The target is a NIF system FeS cluster assembly NifU C-terminal domain-containing protein from Microbacterium, possibly just one domain of it. Its binding site is a mostly helical, largely hydrophobic surface.

Target sequence: MTTTLDDLQKMLSVDGYTLSVETDQDRTNAVITAGEGICSDCLVPKVVLTGMLAKALDVPADKISLEYPDDQTH

Starting binder, a 118-residue nanobody (VHH): EVQLVESGGGLVQPGGSLTLSCAASGFAVSEATMAWYRQAPGKKRELVAGVDDDGDTLYMDSVKGRFTISRDNAKNSVYLQMNSLRAEDTAVYYCAAIILYGRIRQYWGQGTLVTVSS

Target helices contribute Met11, Leu12, Val14, Asp15, Val47, Val48, Leu49, Met52 and Lys55 to the site, and loops add Thr3, Val44 and Pro45. Numbering is sequential along each chain and follows no antibody scheme. All structures were modelled, and the effects on binding were computed from them rather than measured. Each variant was made from the best design so far, called the working design, and compared with it.

## Variant 1: R103G

Binder Arg103, in CDR3, lay against target Val14 and formed a salt bridge with Asp15. Applied to this binder, R103G was predicted to be roughly neutral for binding, and arginine stayed. Glycine only grazed target Met11, Val14 and Asp15, suggesting that the salt bridge brought little net benefit.

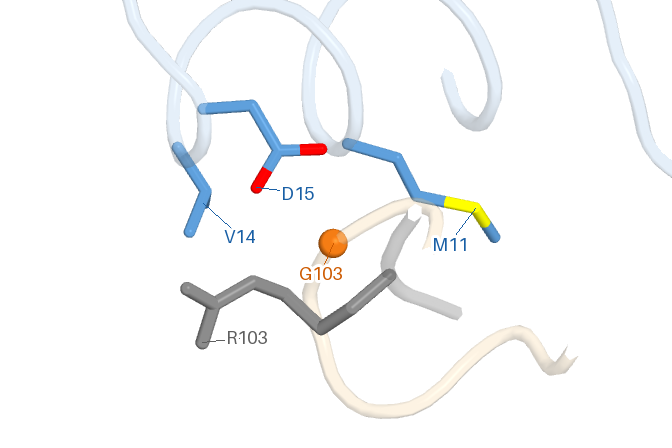
R103G beside target Met11, Val14 and Asp15, with the old residue gray, the new one orange and the target's residues blue. In every panel, a dashed line is a polar contact in that particular model; the text follows the consensus of the predictions, so the two can differ.

## Variant 2: L58F

In CDR2, binder Leu58 rested on target Val47. The L58F variant won by a wide margin on predicted affinity and became the working design. Phenylalanine reached both target Val47 and Val48, so its broad ring probably buried more hydrophobic surface.

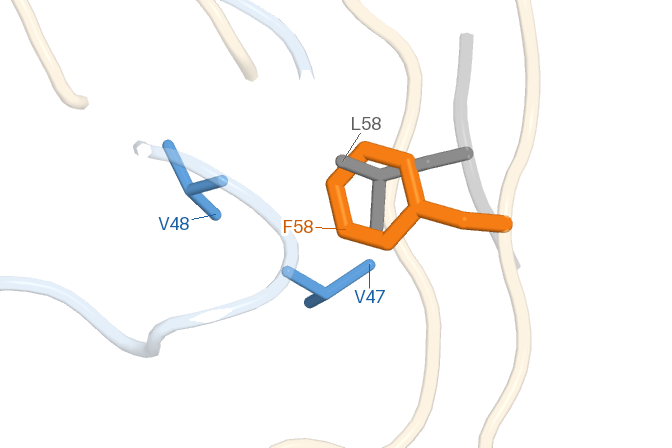
L58F beside target Val47 and Val48.

## Variant 3: F58M and L100F

Binder Phe58 covered target Val47 and Val48, while Leu100 in CDR3 met target Met11 and Met52. Together, F58M and L100F sharply lowered predicted affinity and were dropped. Phe100 retained both methionine contacts, but Met58 reached only Val47. Uncovering Val48 was a plausible cause, although the added bulk at 100 may also have mattered.

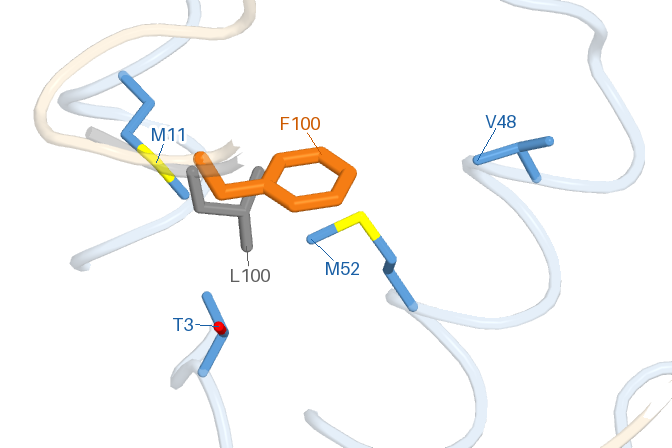
L100F among target Thr3, Met11, Val48 and Met52.

## Variant 4: Y101D and Q106V

Within the binder's CDR3, Tyr101 had no consistent target contact, and Gln106 brushed target Val44 and Pro45. With Y101D and Q106V, affinity was expected to rise, and both were carried forward. Asp101 found no stable partner and Val106 only skimmed Val44, so the contacts did not explain the gain.

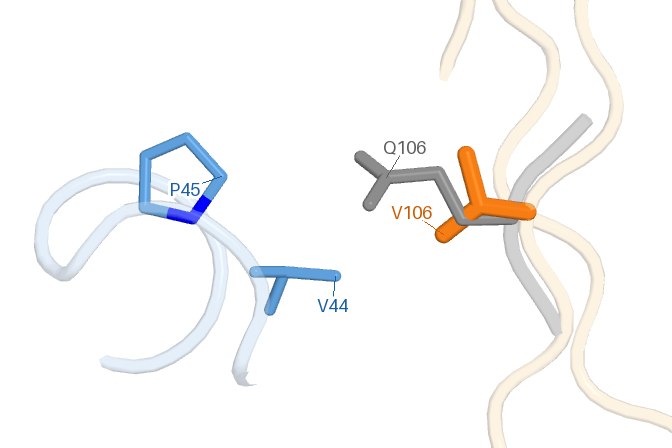
Q106V near target Val44 and Pro45.

## Variant 5: L100Y and R103I

Binder Leu100 sat against target Met11 and Met52, and Arg103 engaged target Val14 and Asp15. Combining L100Y with R103I greatly weakened the modelled interaction, and neither was kept. The variant could not be placed reliably on the target, leaving its contacts and each substitution's role unknown.

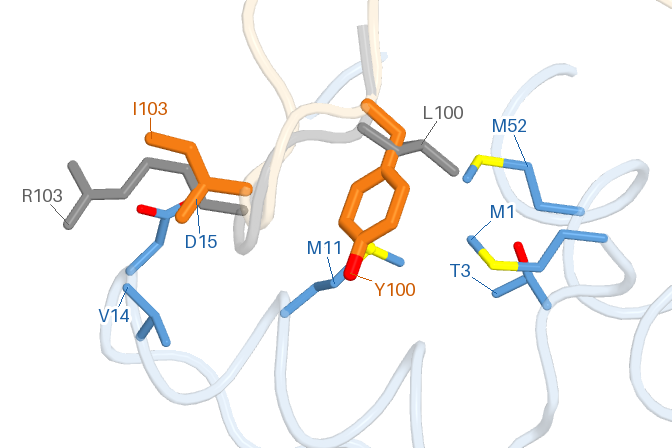
L100Y and R103I with target Met1, Thr3, Met11, Val14, Asp15 and Met52.

## Variant 6: R103K

R103K preserved the positive charge of binder Arg103, the partner of target Val14 and Asp15. It was predicted to be detrimental to binding and was set aside. Lysine kept the packing and the salt bridge, and binder Thr33 gained contact with target Val48. These contacts offered no explanation, especially as glycine had been tolerated in the starting design.

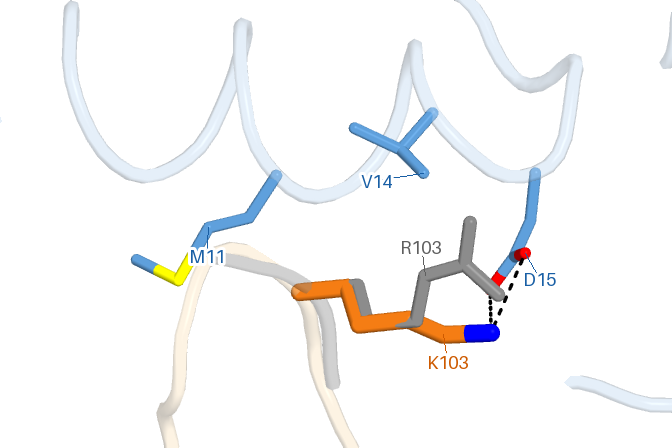
R103K beside target Met11, Val14 and Asp15.

## Variant 7: T33Y and F58L

Binder Thr33, in CDR1, lacked a regular partner in the working design, whereas Phe58 spanned target Val47 and Val48. The variant with T33Y and F58L lost heavily on predicted affinity and was discarded. Tyr33 reached Val48, while Leu58 held only Val47. Reversing the earlier gain at 58 probably contributed, and the tyrosine did not make up for it.

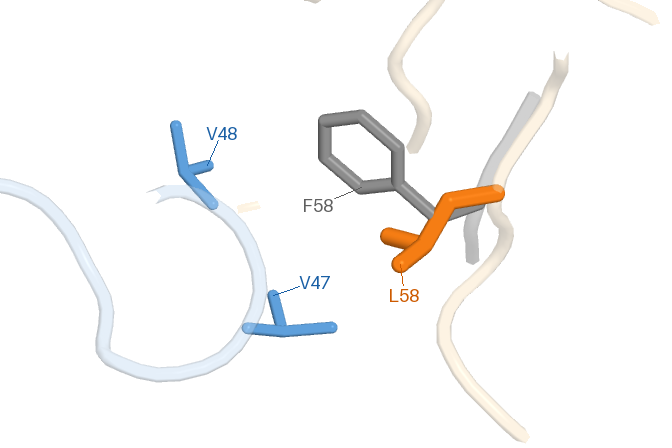
F58L beside target Val47 and Val48.

## Variant 8: G102Y and R103E

In CDR3, binder Gly102 lightly touched target Met11 and Val14, and Arg103 met target Val14 and Asp15. G102Y with R103E lowered computed affinity steeply, so the working design stood. Both new side chains contacted Val14, and binder Ile104 picked up target Met11. However, Glu103 put a negative charge near Asp15, and repulsion may have outweighed the packing. Losing glycine's flexibility was another possible cost.

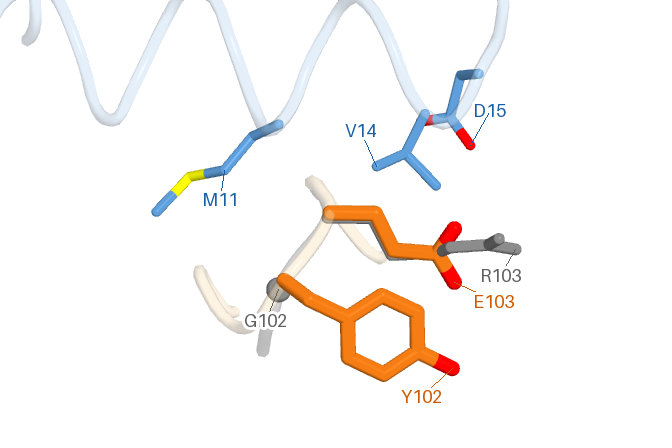
G102Y and R103E near target Met11, Val14 and Asp15.

## Variant 9: D53I and L100Y

Binder Asp53, in CDR2, just reached target Lys55, and Leu100 lay on target Met11 and Met52. With D53I and L100Y, affinity was expected to fall a long way, and both were rejected. Ile53 grazed target Met1, while Tyr100 kept Met11 and Met52. Removing an acid near the lysine, or setting a larger, more polar side chain against the methionines, could have been responsible.

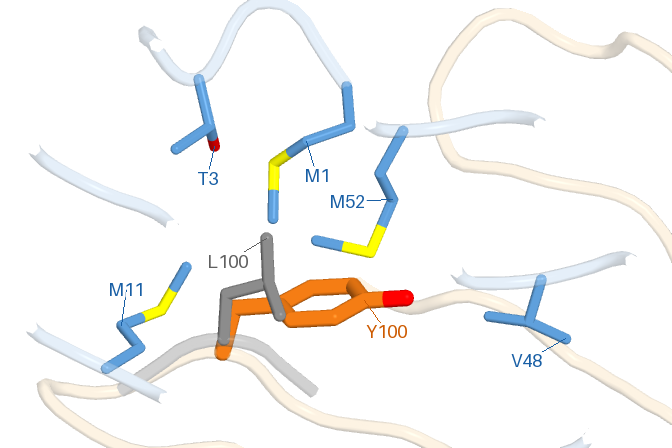
L100Y among target Met1, Thr3, Met11, Val48 and Met52.

## Variant 10: E31Y and I104N

Binder Glu31, in CDR1, made no lasting target contact, while Ile104 in CDR3 leaned on target Leu12. E31Y with I104N severely weakened the predicted interaction and went no further. No dependable binding arrangement emerged. A polar asparagine would plausibly suit Leu12 poorly, but its effect was not isolated.

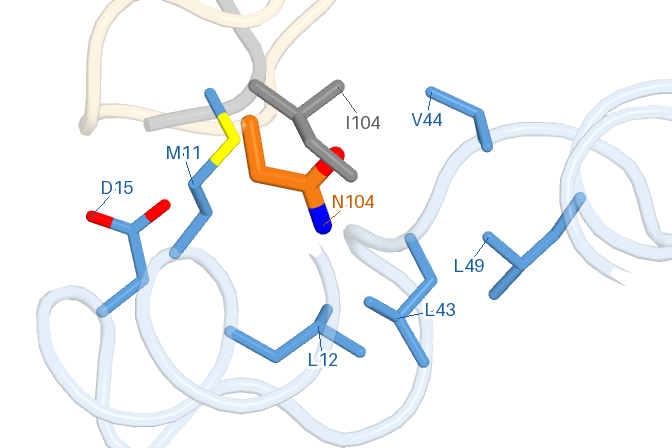
I104N with target Met11, Leu12, Asp15, Leu43, Val44 and Leu49.

## Variant 11: G102V and I104R

Binder Gly102 skimmed target Met11 and Val14, and Ile104 contacted target Leu12. Applied together, G102V and I104R were predicted to be highly detrimental to binding and were not retained. The binder's placement was uncertain. Possible causes included a charge facing hydrophobic surface and a branched valine restricting the loop.

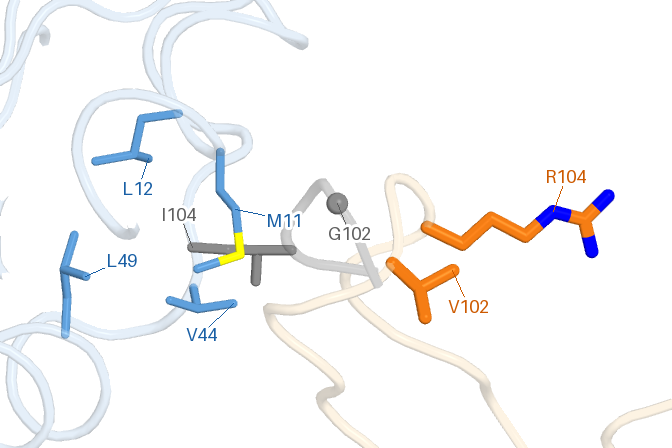
G102V and I104R laid onto the earlier design's pose, with target Met11, Leu12, Val44 and Leu49.

## Variant 12: D54N and R103E

Binder Asp54, in CDR2, formed a salt bridge with target Lys55, as Arg103 did with target Asp15. The variant with D54N and R103E lost by a large margin on predicted affinity and was dropped. Its modelled complex was unreliable, but neutralizing one charge and reversing another probably spoiled the electrostatic match.

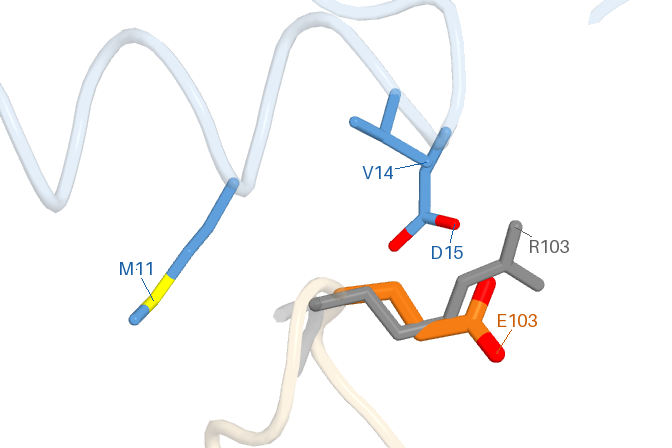
R103E beside target Met11, Val14 and Asp15.

## Variant 13: D54Y and I98M

Binder Asp54 paired with target Lys55, and Ile98 in CDR3 nestled against target Val44 and Val48. D54Y with I98M greatly lowered predicted affinity, and neither was adopted. No trustworthy structure resulted. The missing charge, or the exchange of a branched side chain for a flexible one, may have been costly.

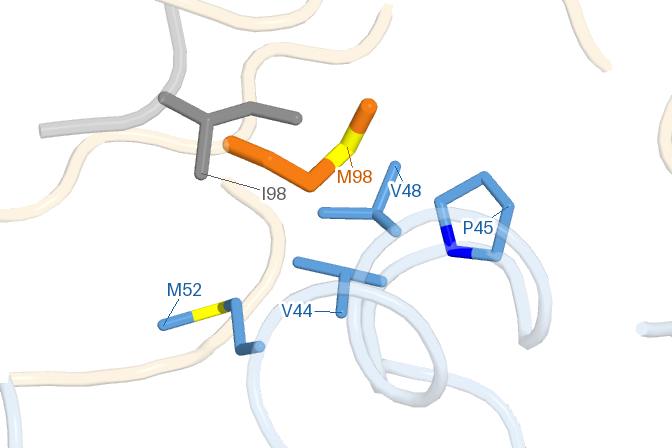
I98M among target Val44, Pro45, Val48 and Met52.

## Variant 14: D56L and V106T

Binder Asp56, in CDR2, had bridged to target Lys55 at the start but now had no consistent partner. Binder Val106 brushed target Val44. With D56L and V106T, affinity was expected to rise, and this became the working design. Leu56 made no regular contact, and Thr106 still only brushed Val44. Binder Thr33 now packed against target Val48, so the benefit may have been indirect.

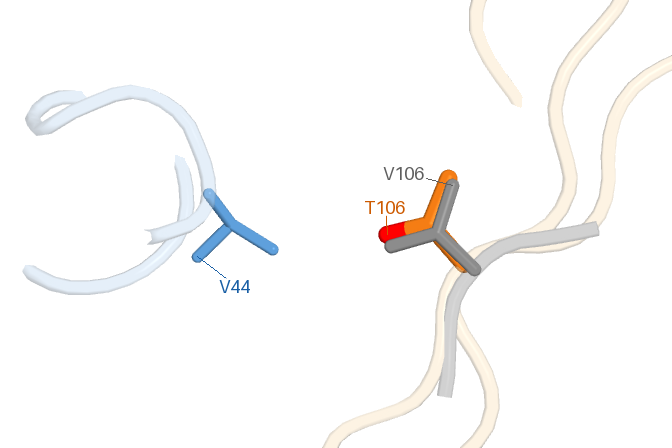
V106T beside target Val44.

## Variant 15: T106H

Binder Thr106 made only glancing contact with target Val44. T106H weakened the modelled interaction substantially, so threonine stayed. Histidine packed more fully against Val44, which did not account for the loss. Its ring may have been awkward to accommodate there.

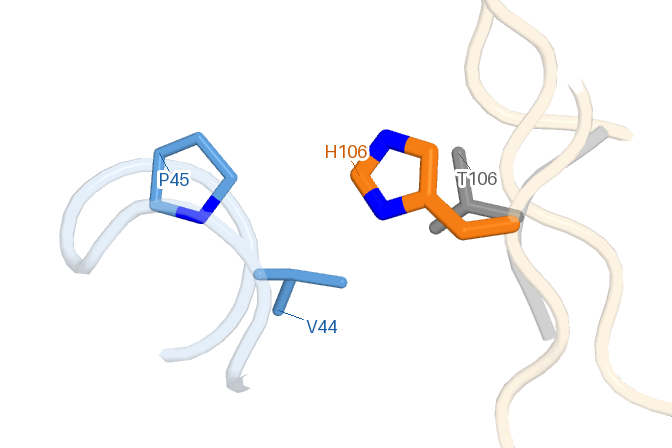
T106H near target Val44 and Pro45.

## Variant 16: D54E and I104L

Binder Asp54 bridged to target Lys55, and Ile104 rested on target Leu12. The conservative pair D54E and I104L was predicted to be strongly detrimental to binding and was discarded. Glu54 touched Lys55 without a salt bridge, and Leu104 left Leu12 for target Val44 and Met52. Side-chain length or branching apparently mattered at one or both positions.

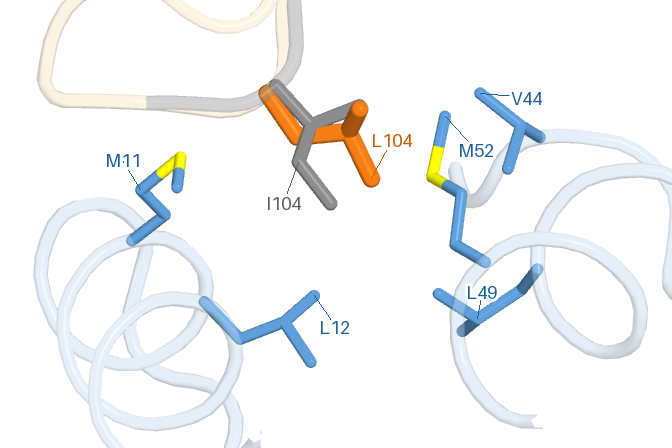
I104L among target Met11, Leu12, Val44, Leu49 and Met52.

## Variant 17: T33Y

Binder Thr33 now lay against target Val48. The T33Y variant lost to the working design on predicted affinity and was not kept. Tyrosine retained Val48 and added target Met52, so lost packing was no explanation. The larger ring perhaps crowded the interface.

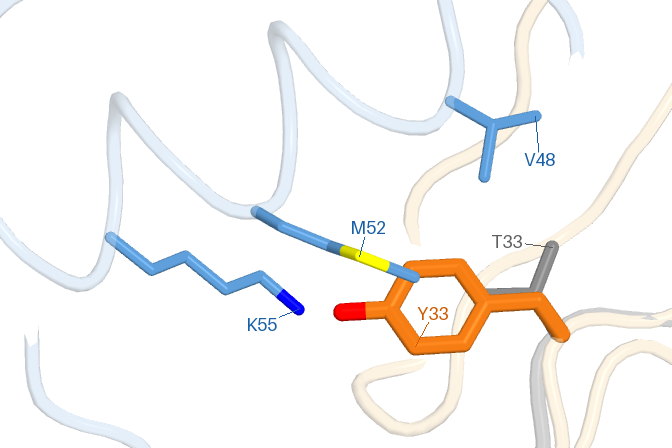
T33Y near target Val48, Met52 and Lys55.

## What the target asked of a binder

Variant 14 was the best design overall, with predicted binding far better than at the start. Relative to the starting binder, it carried D56L, L58F, Y101D and Q106T.

Final sequence: EVQLVESGGGLVQPGGSLTLSCAASGFAVSEATMAWYRQAPGKKRELVAGVDDDGLTFYMDSVKGRFTISRDNAKNSVYLQMNSLRAEDTAVYYCAAIILDGRIRTYWGQGTLVTVSS

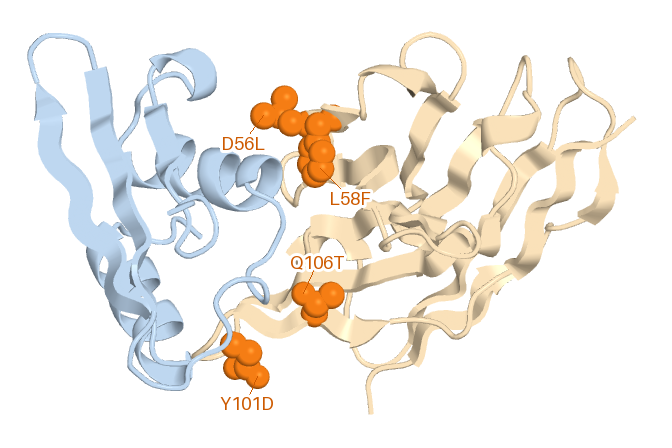
The whole final complex, with the target pale blue, the binder pale orange and the side chains that differ from the start as orange spheres.

The predictions favored a closely fitted hydrophobic interface. The clearest preference was for phenylalanine at binder position 58, spanning target Val47 and Val48. Aliphatic CDR3 residues supplied further packing: Ile98 on target Val44 and Val48, Leu100 on target Met11 and Met52, and Ile104 on target Leu12. Every variant replacing them fared much worse, though each also carried another substitution. Binder position 33 favored threonine over tyrosine beside target Val48. Framework Tyr37 and Leu47, never varied, covered target Pro45.

Around that packing, the favored design matched the target's charges, with binder Asp52, Asp53 and Asp54 bridging to target Lys55, and binder Arg103 to target Asp15. Arginine was preferred to lysine there, although glycine tied with it in the starting design.

The predictions argued against bulky rings at binder positions 33 and 106. Less certainly, because the evidence came from paired substitutions, they also disfavored rings at 100, polar or reshaped side chains at 104, replacing the aspartates at 53 and 54, and an acid facing target Asp15.